The binder covers a surface formed by the target's N-terminal strand and the helix that follows it. The target is an anti-anti-sigma regulatory factor (an antagonist of an anti-sigma factor) from Aquimonas, possibly a single domain of it, and the binder is a nanobody. All structures and binding outcomes here come from computational prediction, and none has been measured.

Target sequence: MSTIQIPEDLGIEAAEPLLEQLRGLAKGKKPLKLDGSKVSRLHAASLQVLAALVLQRRGAGLETQIENPSDEFKAAARISGLGGLFGWSSP

Starting nanobody: QVQLQESGGGLVQAGGSLRLSCTVSGRTGRNYLLGWFRQAAGKGREFVAAMFWEIGMTYHTDSVKGRFTISKDSAKNTMYLQMNSLKPEDTAVYYCAHTDSAEDYDDPDNYDNWGQGTQVTVSS

Predicted structure:
């Protein structure tokens, strides 16, 4: 099993291409793991796209995790109330 | 029409490094997937790594993670595969491939366009 690396910069201009790419990934049947460790710039729109991916796949019973979130990623998720969705409640 | 050309293959000793290039031409959009596959003699094509071009999301299969790094140069429409700590089992013809679909990024049948391949040989 391998992990998809989320890029460092997910500013507002990234939200549309991210959504288009993730629509394809959302349909995949294999477990999906994404690595959030490099994320340093994360616009709310891009965050919502990632949340939608997780919600859609889990609603279909498909394993989906965003792992190793950066401090910036965790902070954005906390402010938006999404920390529970991503499973990031620790230190 | 999308056309792909690989370069950078060659003979190298175990522990050595090579950098493969894949130049893309004929592309009109920007939101697509490029993959690296390899085929050892007598075997099927094996997924190595992929890059979602526009946003730069990347994936590496477990056997090469930490040793191979995919990257790009948008000005040159070129994807790279930096291969470090090469092992004899990495010996194969390496192909780059293109698709507008991200659904099955690790499945060679998902890719629509292929380069001609470049031979990488790692001696022990």
């Amino acid at each position: 099993m391998s992990t998809i690396q989320i890029p460092e910069d997910l500013g507002i201009e990234a939200a549309e291409p991210l959504l288009e790419q993730l629509r394809g990934l959302a349909k995949g049947k294999k477990p999906l793991k994404l690595d959030g460790s490099k994320v340093s710039r994360l616009h709310a729109a891009s965050l919502q796209v990632l949340a939608a991916l997780v919600l859609q796949r889990r609603g279909a019973g498909l394993e989906t995790q965003i792992e190793n979130p950066s401090d910036e990623f965790k902070a954005a998720a906390r402010i938006s109330g999404l920390g529970g969705l991503f499973g990031w409640s620790s230190p | 029409q999308v056309q792909l050309q690989e370069s950078g293959g060659g003979l190298v000793q175990a522990g050595g490094s090579l950098r493969l290039s894949c130049t893309v031409s004929g592309r009109t959009g920007r939101n697509y997937l490029l993959g690296w596959f390899r085929q050892a003699a007598g075997k099927g094509r094996e997924f190595v790594a992929a890059m979602f071009w526009e946003i730069g999301m990347t994936y590496h299969t477990d056997s090469v993670k930490g040793r191979f790094t995919i990257s790009k140069d948008s000005a040159k429409n070129t994807m790279y595969l930096q291969m470090n700590s090469l092992k004899p089992e990495d010996t194969a013809v390496y192909y780059c491939a293109h698709t507008d679909s991200a659904e099955d990024y690790d499945d060679p049948d998902n890719y629509d366009n292929w380069g001609q391949g470049t031979q990488v040989t790692v001696s022990s």

Numbering runs sequentially along each chain, without an antibody numbering scheme. At the start, the nanobody's CDR2 and adjoining framework lie along the target's strand, from Met1 to Gln5, and CDR2 also reaches the helix between Pro17 and Leu25. CDR1 hydrogen bonds to the target's Glu20 and Gln21, while CDR3 meets Ile4, Leu25, Lys27 and Lys30. Each variant is compared with the working design, the best one so far.

## Variant 1: F52L

With F52L in CDR2, predicted affinity is essentially unchanged. The binder's Phe52 rests against the target's Gln21 and Leu25, and the smaller leucine reaches only Gln21. Contacts from the binder's Tyr59, His60 and Asp62 to the target's Ser2 also fall away. The aromatic ring appears dispensable, but the starting sequence remains the working design.

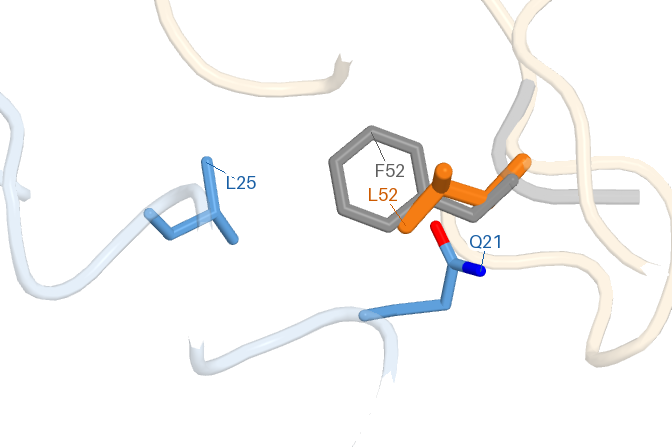
F52L beside the target's Gln21 and Leu25, with the old side chain gray, the new one orange and target residues blue. In every panel, a dashed line is a polar contact in that particular model; the text follows the consensus of the predictions, so the two can differ.

## Variant 2: Y59E

Y59E, in CDR2, is predicted to weaken binding. The binder's Tyr59 hydrogen bonds to the target's Ser2 and lies against Ser2 and Ile4. With glutamate, the nanobody cannot be placed reliably. A charged side chain is probably a poor substitute for a ring covering the nonpolar Ile4.

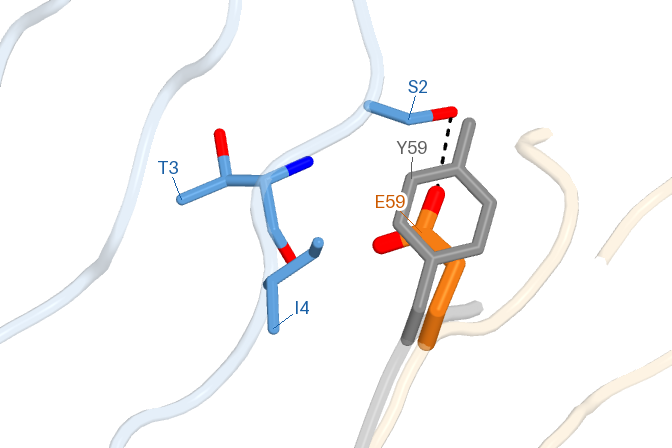
Y59E with the target's Ser2, Thr3 and Ile4.

## Variant 3: Y32D, F52Y, D106F

Combining Y32D in CDR1, F52Y in CDR2 and D106F in CDR3 gives a variant that ranks lower. Beforehand, the binder's Tyr32 grazes the target's Gln21, Phe52 contacts Gln21 and Leu25, and Asp106 forms a salt bridge with Lys30. Phenylalanine cannot make that bridge, but the new arrangement is uncertain and no single edit can be blamed.

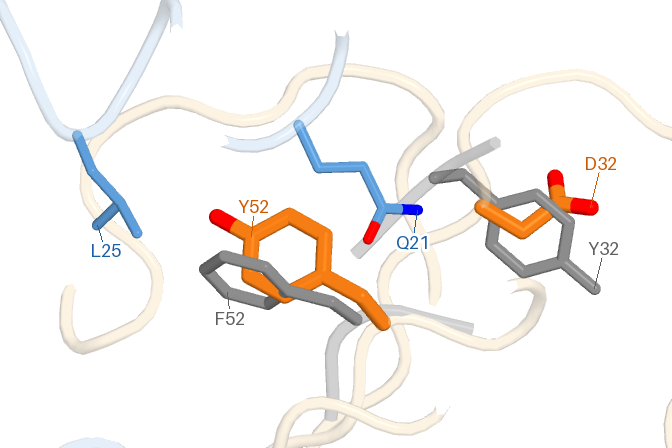
F52Y and Y32D near the target's Gln21 and Leu25.

## Variant 4: E54D, Y59E, D106E

Computed binding goes down with E54D and Y59E in CDR2 plus D106E in CDR3. The complex is too uncertain to show what becomes of the binder's Glu54 contact with the target's Pro17, or of the bridge to Lys30. Y59E is unfavorable alone, so the result says little about the charge-preserving edits.

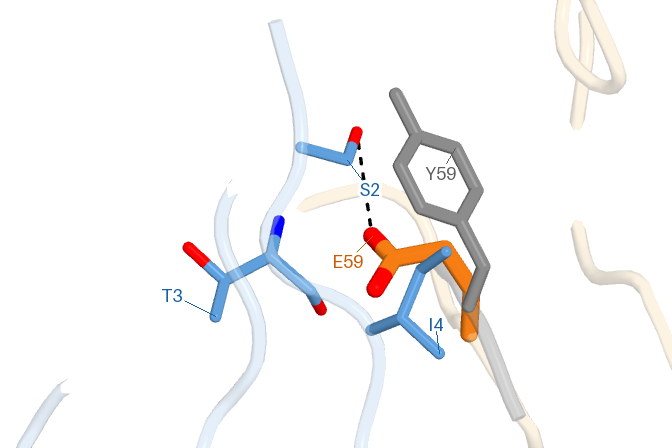
Y59E next to the target's Ser2, Thr3 and Ile4.

## Variant 5: D106N

Predicted affinity decreases with D106N. Asparagine keeps the shape of the binder's Asp106 but lacks the charge that pairs with the target's Lys30. No dependable binding mode emerges, which suggests that the salt bridge helps hold CDR3 in position.

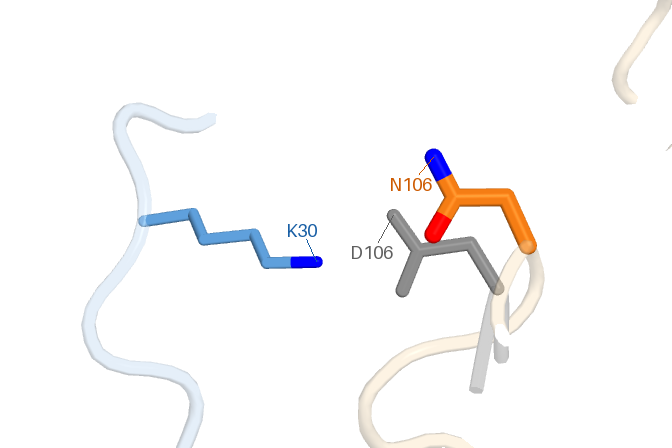
D106N and the target's Lys30.

## Variant 6: F52Y, M57V, Y59H

The CDR2 edits F52Y, M57V and Y59H together rank far lower. In the working design, the binder's Met57 reaches among the target's Ile4, Pro7 and Leu22, with Phe52 on the helix and Tyr59 on the strand. Valine and histidine may cover this nonpolar surface less well, but the complex is unresolved and the edits cannot be separated.

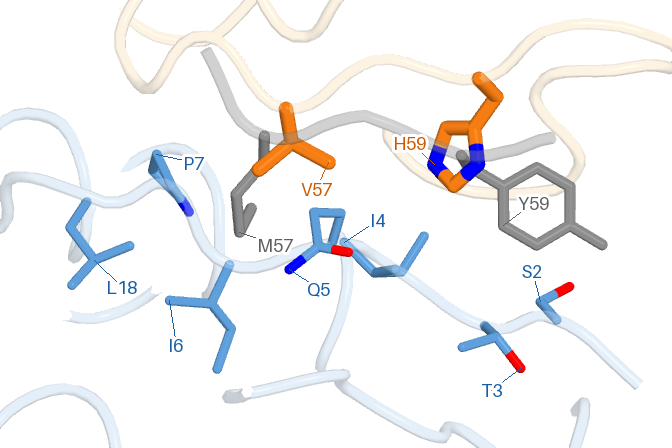
M57V and Y59H with the target's Ser2 through Pro7 and Leu18.

## Variant 7: T58Q

T58Q, in CDR2, is predicted to impair binding. The binder's Thr58 makes a backbone-to-backbone hydrogen bond with the target's Gln5. Glutamine could in principle do the same, yet the nanobody's placement becomes unreliable. Threonine's branched side chain may favor the extended backbone that this pairing needs.

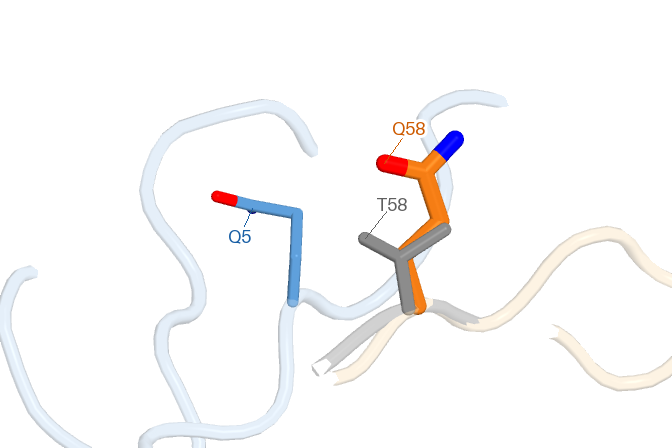
T58Q opposite the target's Gln5.

## Variant 8: G56S, A102L, E103S

Predicted affinity increases when G56S in CDR2 joins A102L and E103S in CDR3. The binder's Ala102 only brushes the helix, whereas Leu102 lies against the target's Glu20 and Gln21 and makes a backbone hydrogen bond to Gln21. Ser103 sits against the target's Gly24, where Glu103 contacted Lys27. Ser56, like the glycine, hardly engages the target.

Elsewhere, the binder's Phe52 trades Leu25 for Pro17, Ile55 reaches Pro7, and Tyr59 gains a hydrogen bond to Gln21, while some contacts with Ser2 disappear. A closer fit along the helix is a plausible cause, though no edit is isolated. All three enter the working design.

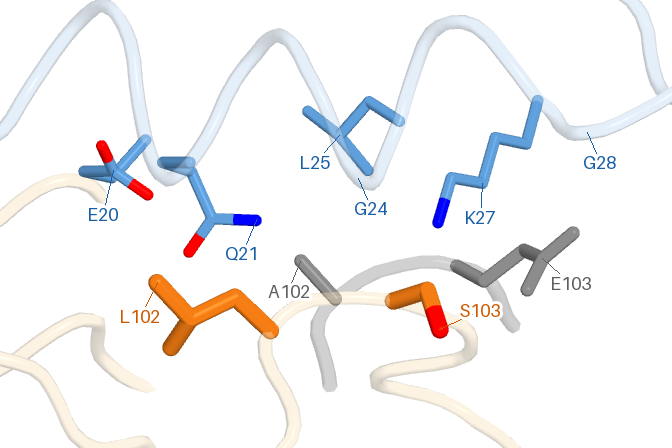
A102L and E103S along the target's Glu20, Gln21, Gly24, Leu25 and Lys27.

## Variant 9: S56W

With S56W, computed binding goes down sharply. The binder's Ser56 just skims the target's Pro7, and tryptophan leaves the complex poorly defined. The large ring may crowd this part of CDR2 or distort the loop.

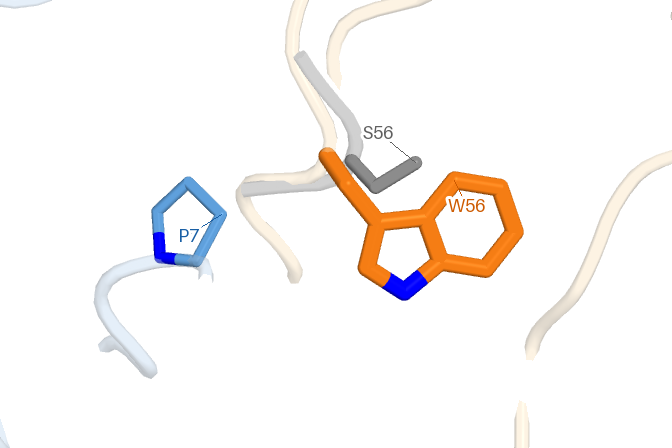
S56W near the target's Pro7.

## Variant 10: F52Y

On its own, F52Y is predicted to weaken binding greatly. The binder's Phe52 now contacts the target's Pro17 and Gln21, and the tyrosine variant has no trustworthy placement. A hydroxyl at the far end of the ring may overfill the space. This edit could have contributed to the losses in variants 3 and 6, although their background differs.

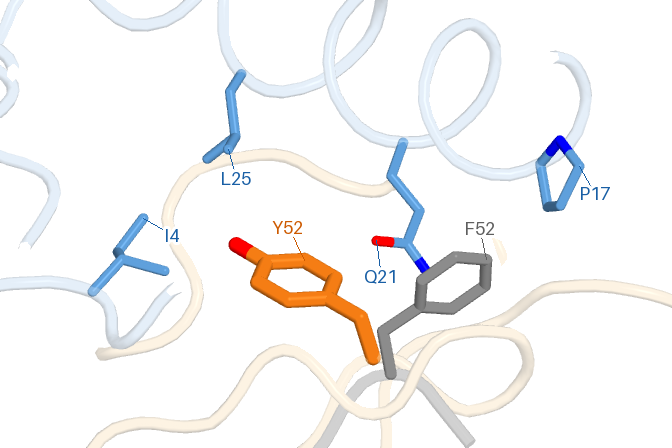
F52Y among the target's Ile4, Pro17, Gln21 and Leu25.

## Variant 11: Y105V

The CDR3 edit Y105V ranks lower. The binder's Tyr105 spans the target's Ser2 and Leu25, while valine makes only glancing contact with Leu25. The binder's Asn31 gains hydrogen bonds to the helix, but the Phe52 contact with Pro17 is lost, as are hydrogen bonds from Tyr59 to Gln21 and His60 to Thr3. Valine seems too short to bridge strand and helix.

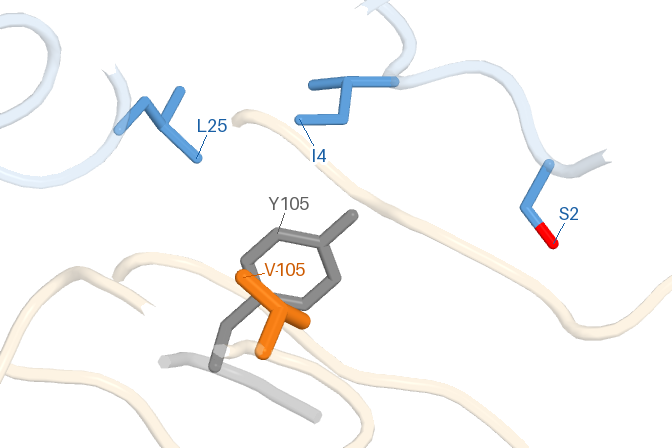
Y105V with the target's Ser2, Ile4 and Leu25.

## Variant 12: Y105R

Y105R is predicted to impair binding. Arginine contacts the target's Ile4 in place of Ser2 and Leu25. The binder's Phe52 shifts from Pro17 to Leu25 and Ile55 engages Gln21, while the same Tyr59 and His60 hydrogen bonds disappear. Taken with valine, this suggests that tyrosine's broad ring offers something that neither length nor nonpolar character supplies alone.

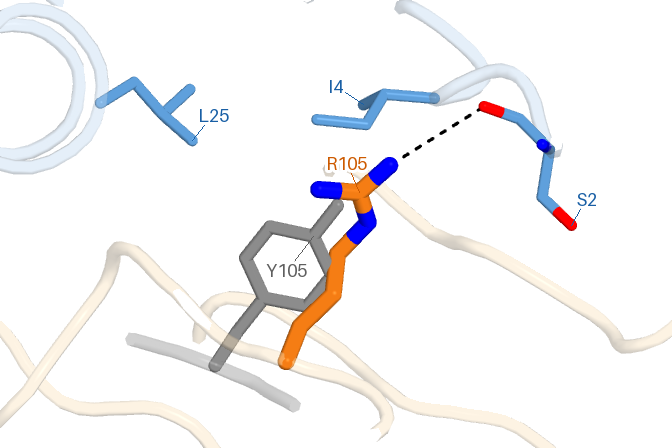
Y105R with the target's Ser2, Ile4 and Leu25.

## Variant 13: G29A

G29A, in CDR1, is predicted to strengthen binding. Neither glycine nor alanine makes lasting contact with the target, so the contacts do not explain the gain. Alanine may restrain a flexible loop. The edit is carried into the working design.

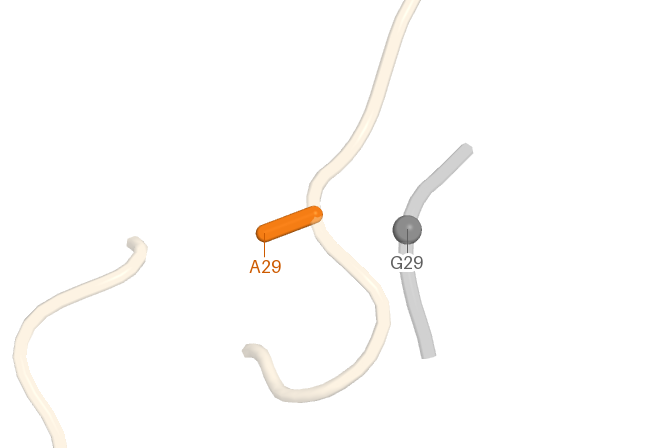
G29A, with no target residue close enough to draw.

## Variant 14: F52T

F52T ranks about level with the working design. Threonine gives up the contact with the target's Pro17 but both touches and hydrogen bonds to Gln21. The binder's Asn31 and Ile55 also gain bonds to Gln21, while Tyr59 and Leu102 lose theirs and Asp62 loses its bond to Thr3. The binder's Glu54 approaches the like-charged Glu20. Gains and losses seem to cancel, and Phe52 stays.

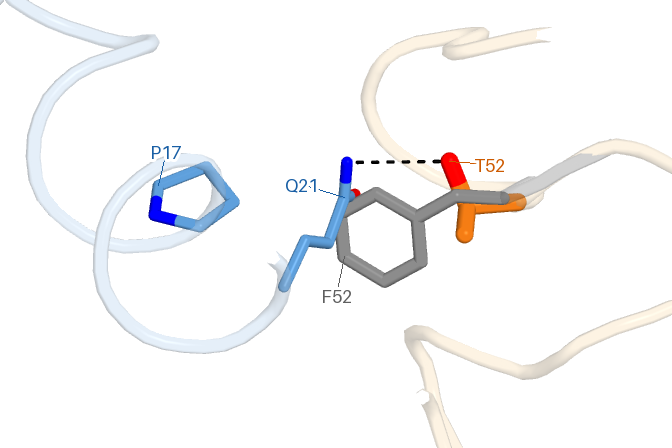
F52T beside the target's Pro17 and Gln21.

## Variant 15: W53Y

Predicted affinity decreases steeply with W53Y in CDR2. Neither aromatic residue holds a steady contact with the target, leaving the drop unexplained by the interface. The binder's Trp53 may instead support the shape of its own loops.

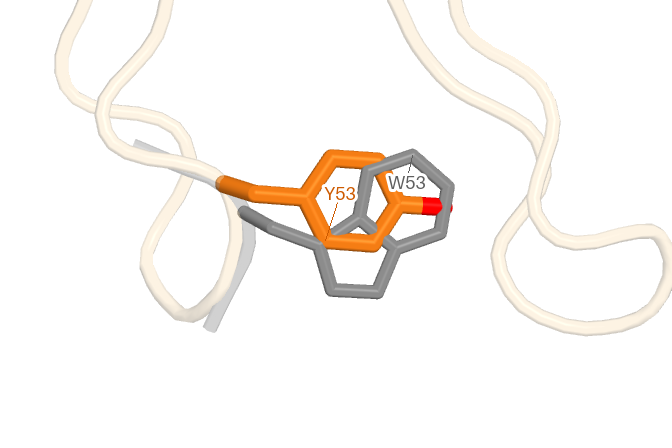
W53Y, with no target residue within drawing distance.

## Variant 16: S56R

S56R ranks far lower. Arginine only grazes the target's Gln5 and Pro7, adding little to serine's slight contact, and the binder's Leu102 loses its backbone hydrogen bond to Gln21. As with tryptophan, a large side chain here seems to unsettle the fit.

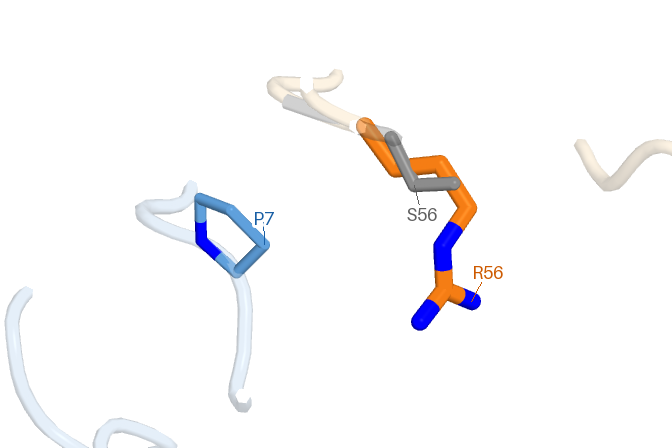
S56R near the target's Pro7.

## Variant 17: F52N

With F52N, computed binding goes up substantially. Asparagine replaces the ring's contacts with the target's Pro17 and Gln21 by a hydrogen bond to Gln21. The binder's Asn31 now rests against Pro17 and hydrogen bonds to its backbone and to Glu20, while Ile55 loses touch with Pro7.

Polarity alone cannot account for this, since threonine also bonds to Gln21 without a net gain. Asparagine's geometry may let it bond while preserving the Tyr59 and Leu102 bonds that threonine displaces. F52N joins the working design.

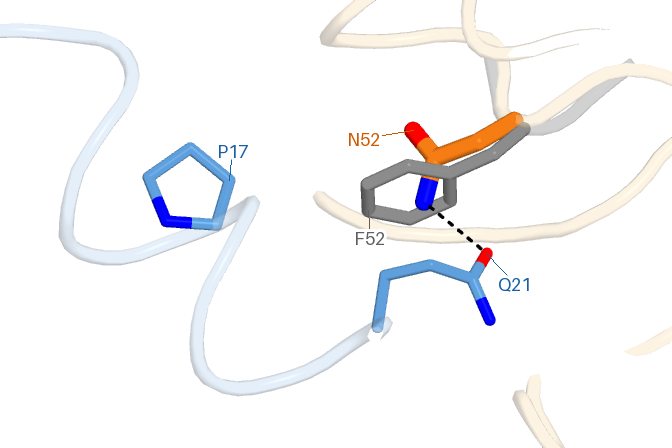
F52N beside the target's Pro17 and Gln21.

## Variant 18: I55Y, T58I, D106E

Together, I55Y and T58I in CDR2 and D106E in CDR3 are predicted to weaken binding severely. The binder's Ile55 fits against the target's Ala14, Pro17 and Leu18, Thr58 pairs with Gln5, and Asp106 bridges to Lys30. Tyrosine may be too bulky for the first of these sites, but with no credible complex the cause remains open.

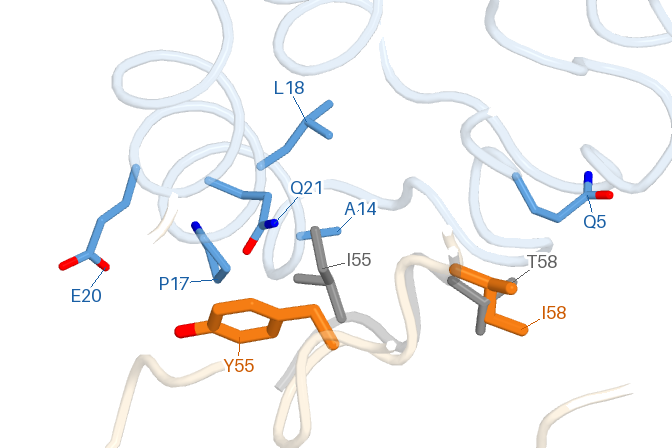
I55Y and T58I with the target's Gln5, Ala14, Pro17, Leu18, Glu20 and Gln21.

## Variant 19: L102N

Predicted affinity decreases markedly with L102N. Asparagine retains the backbone hydrogen bond and contact with the target's Gln21 but no longer covers Glu20. The binder's Asn31 also loses its hold on Pro17. Leucine's nonpolar bulk probably suits the carbon stems of these polar helix residues, supporting a role for A102L in variant 8.

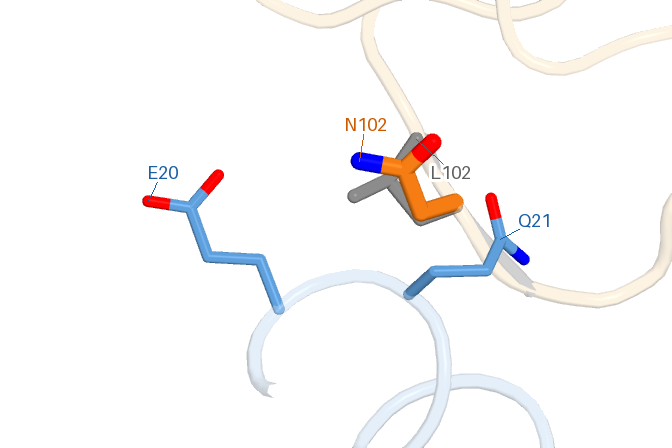
L102N against the target's Glu20 and Gln21.

## The final design

The best design overall is variant 17, carrying G29A, F52N, G56S, A102L and E103S. It ranks far higher than the start, and its interface is predicted with confidence.

Final nanobody: QVQLQESGGGLVQAGGSLRLSCTVSGRTARNYLLGWFRQAAGKGREFVAAMNWEISMTYHTDSVKGRFTISKDSAKNTMYLQMNSLKPEDTAVYYCAHTDSLSDYDDPDNYDNWGQGTQVTVSS

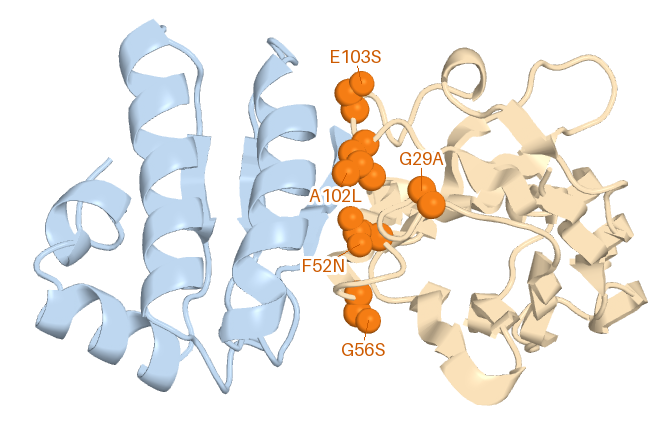
The final complex, with the target pale blue, the binder pale orange and side chains that differ from the start as orange spheres.

## What the target wants

On the helix, the predictions favor hydrogen bonding centered on the target's Gln21, supplied by the binder's Asn52, Tyr59 and the backbone of Leu102. Position 52 does best with a compact amide and position 102 with nonpolar bulk. The binder's Asn31 engages Pro17 and Glu20, and the small Ser103 lies against Gly24.

Between helix and strand, the favored design presents nonpolar and aromatic side chains. The binder's Ile55 covers Ala14, Pro17 and Leu18, Met57 reaches Ile4, Pro7, Leu22 and Leu34, and Tyr59 and Tyr105 both cover Ile4 and Leu25. Ile55 and Met57 are never edited alone, so their individual importance is less certain.

Along the strand, the binder's Thr58, His60 and Asp62 pair backbone to backbone with the target's Gln5, Thr3 and Met1, and Lys65 also bonds to Thr3. Asp106 provides the negative charge for the target's Lys30. Away from the interface, the predictions prefer Ala29 and Trp53.

They disfavor tyrosine at binder position 52, large side chains at 56, glutamine at 58, glutamate at 59, asparagine at 102, valine or arginine at 105, and loss of the charge at 106.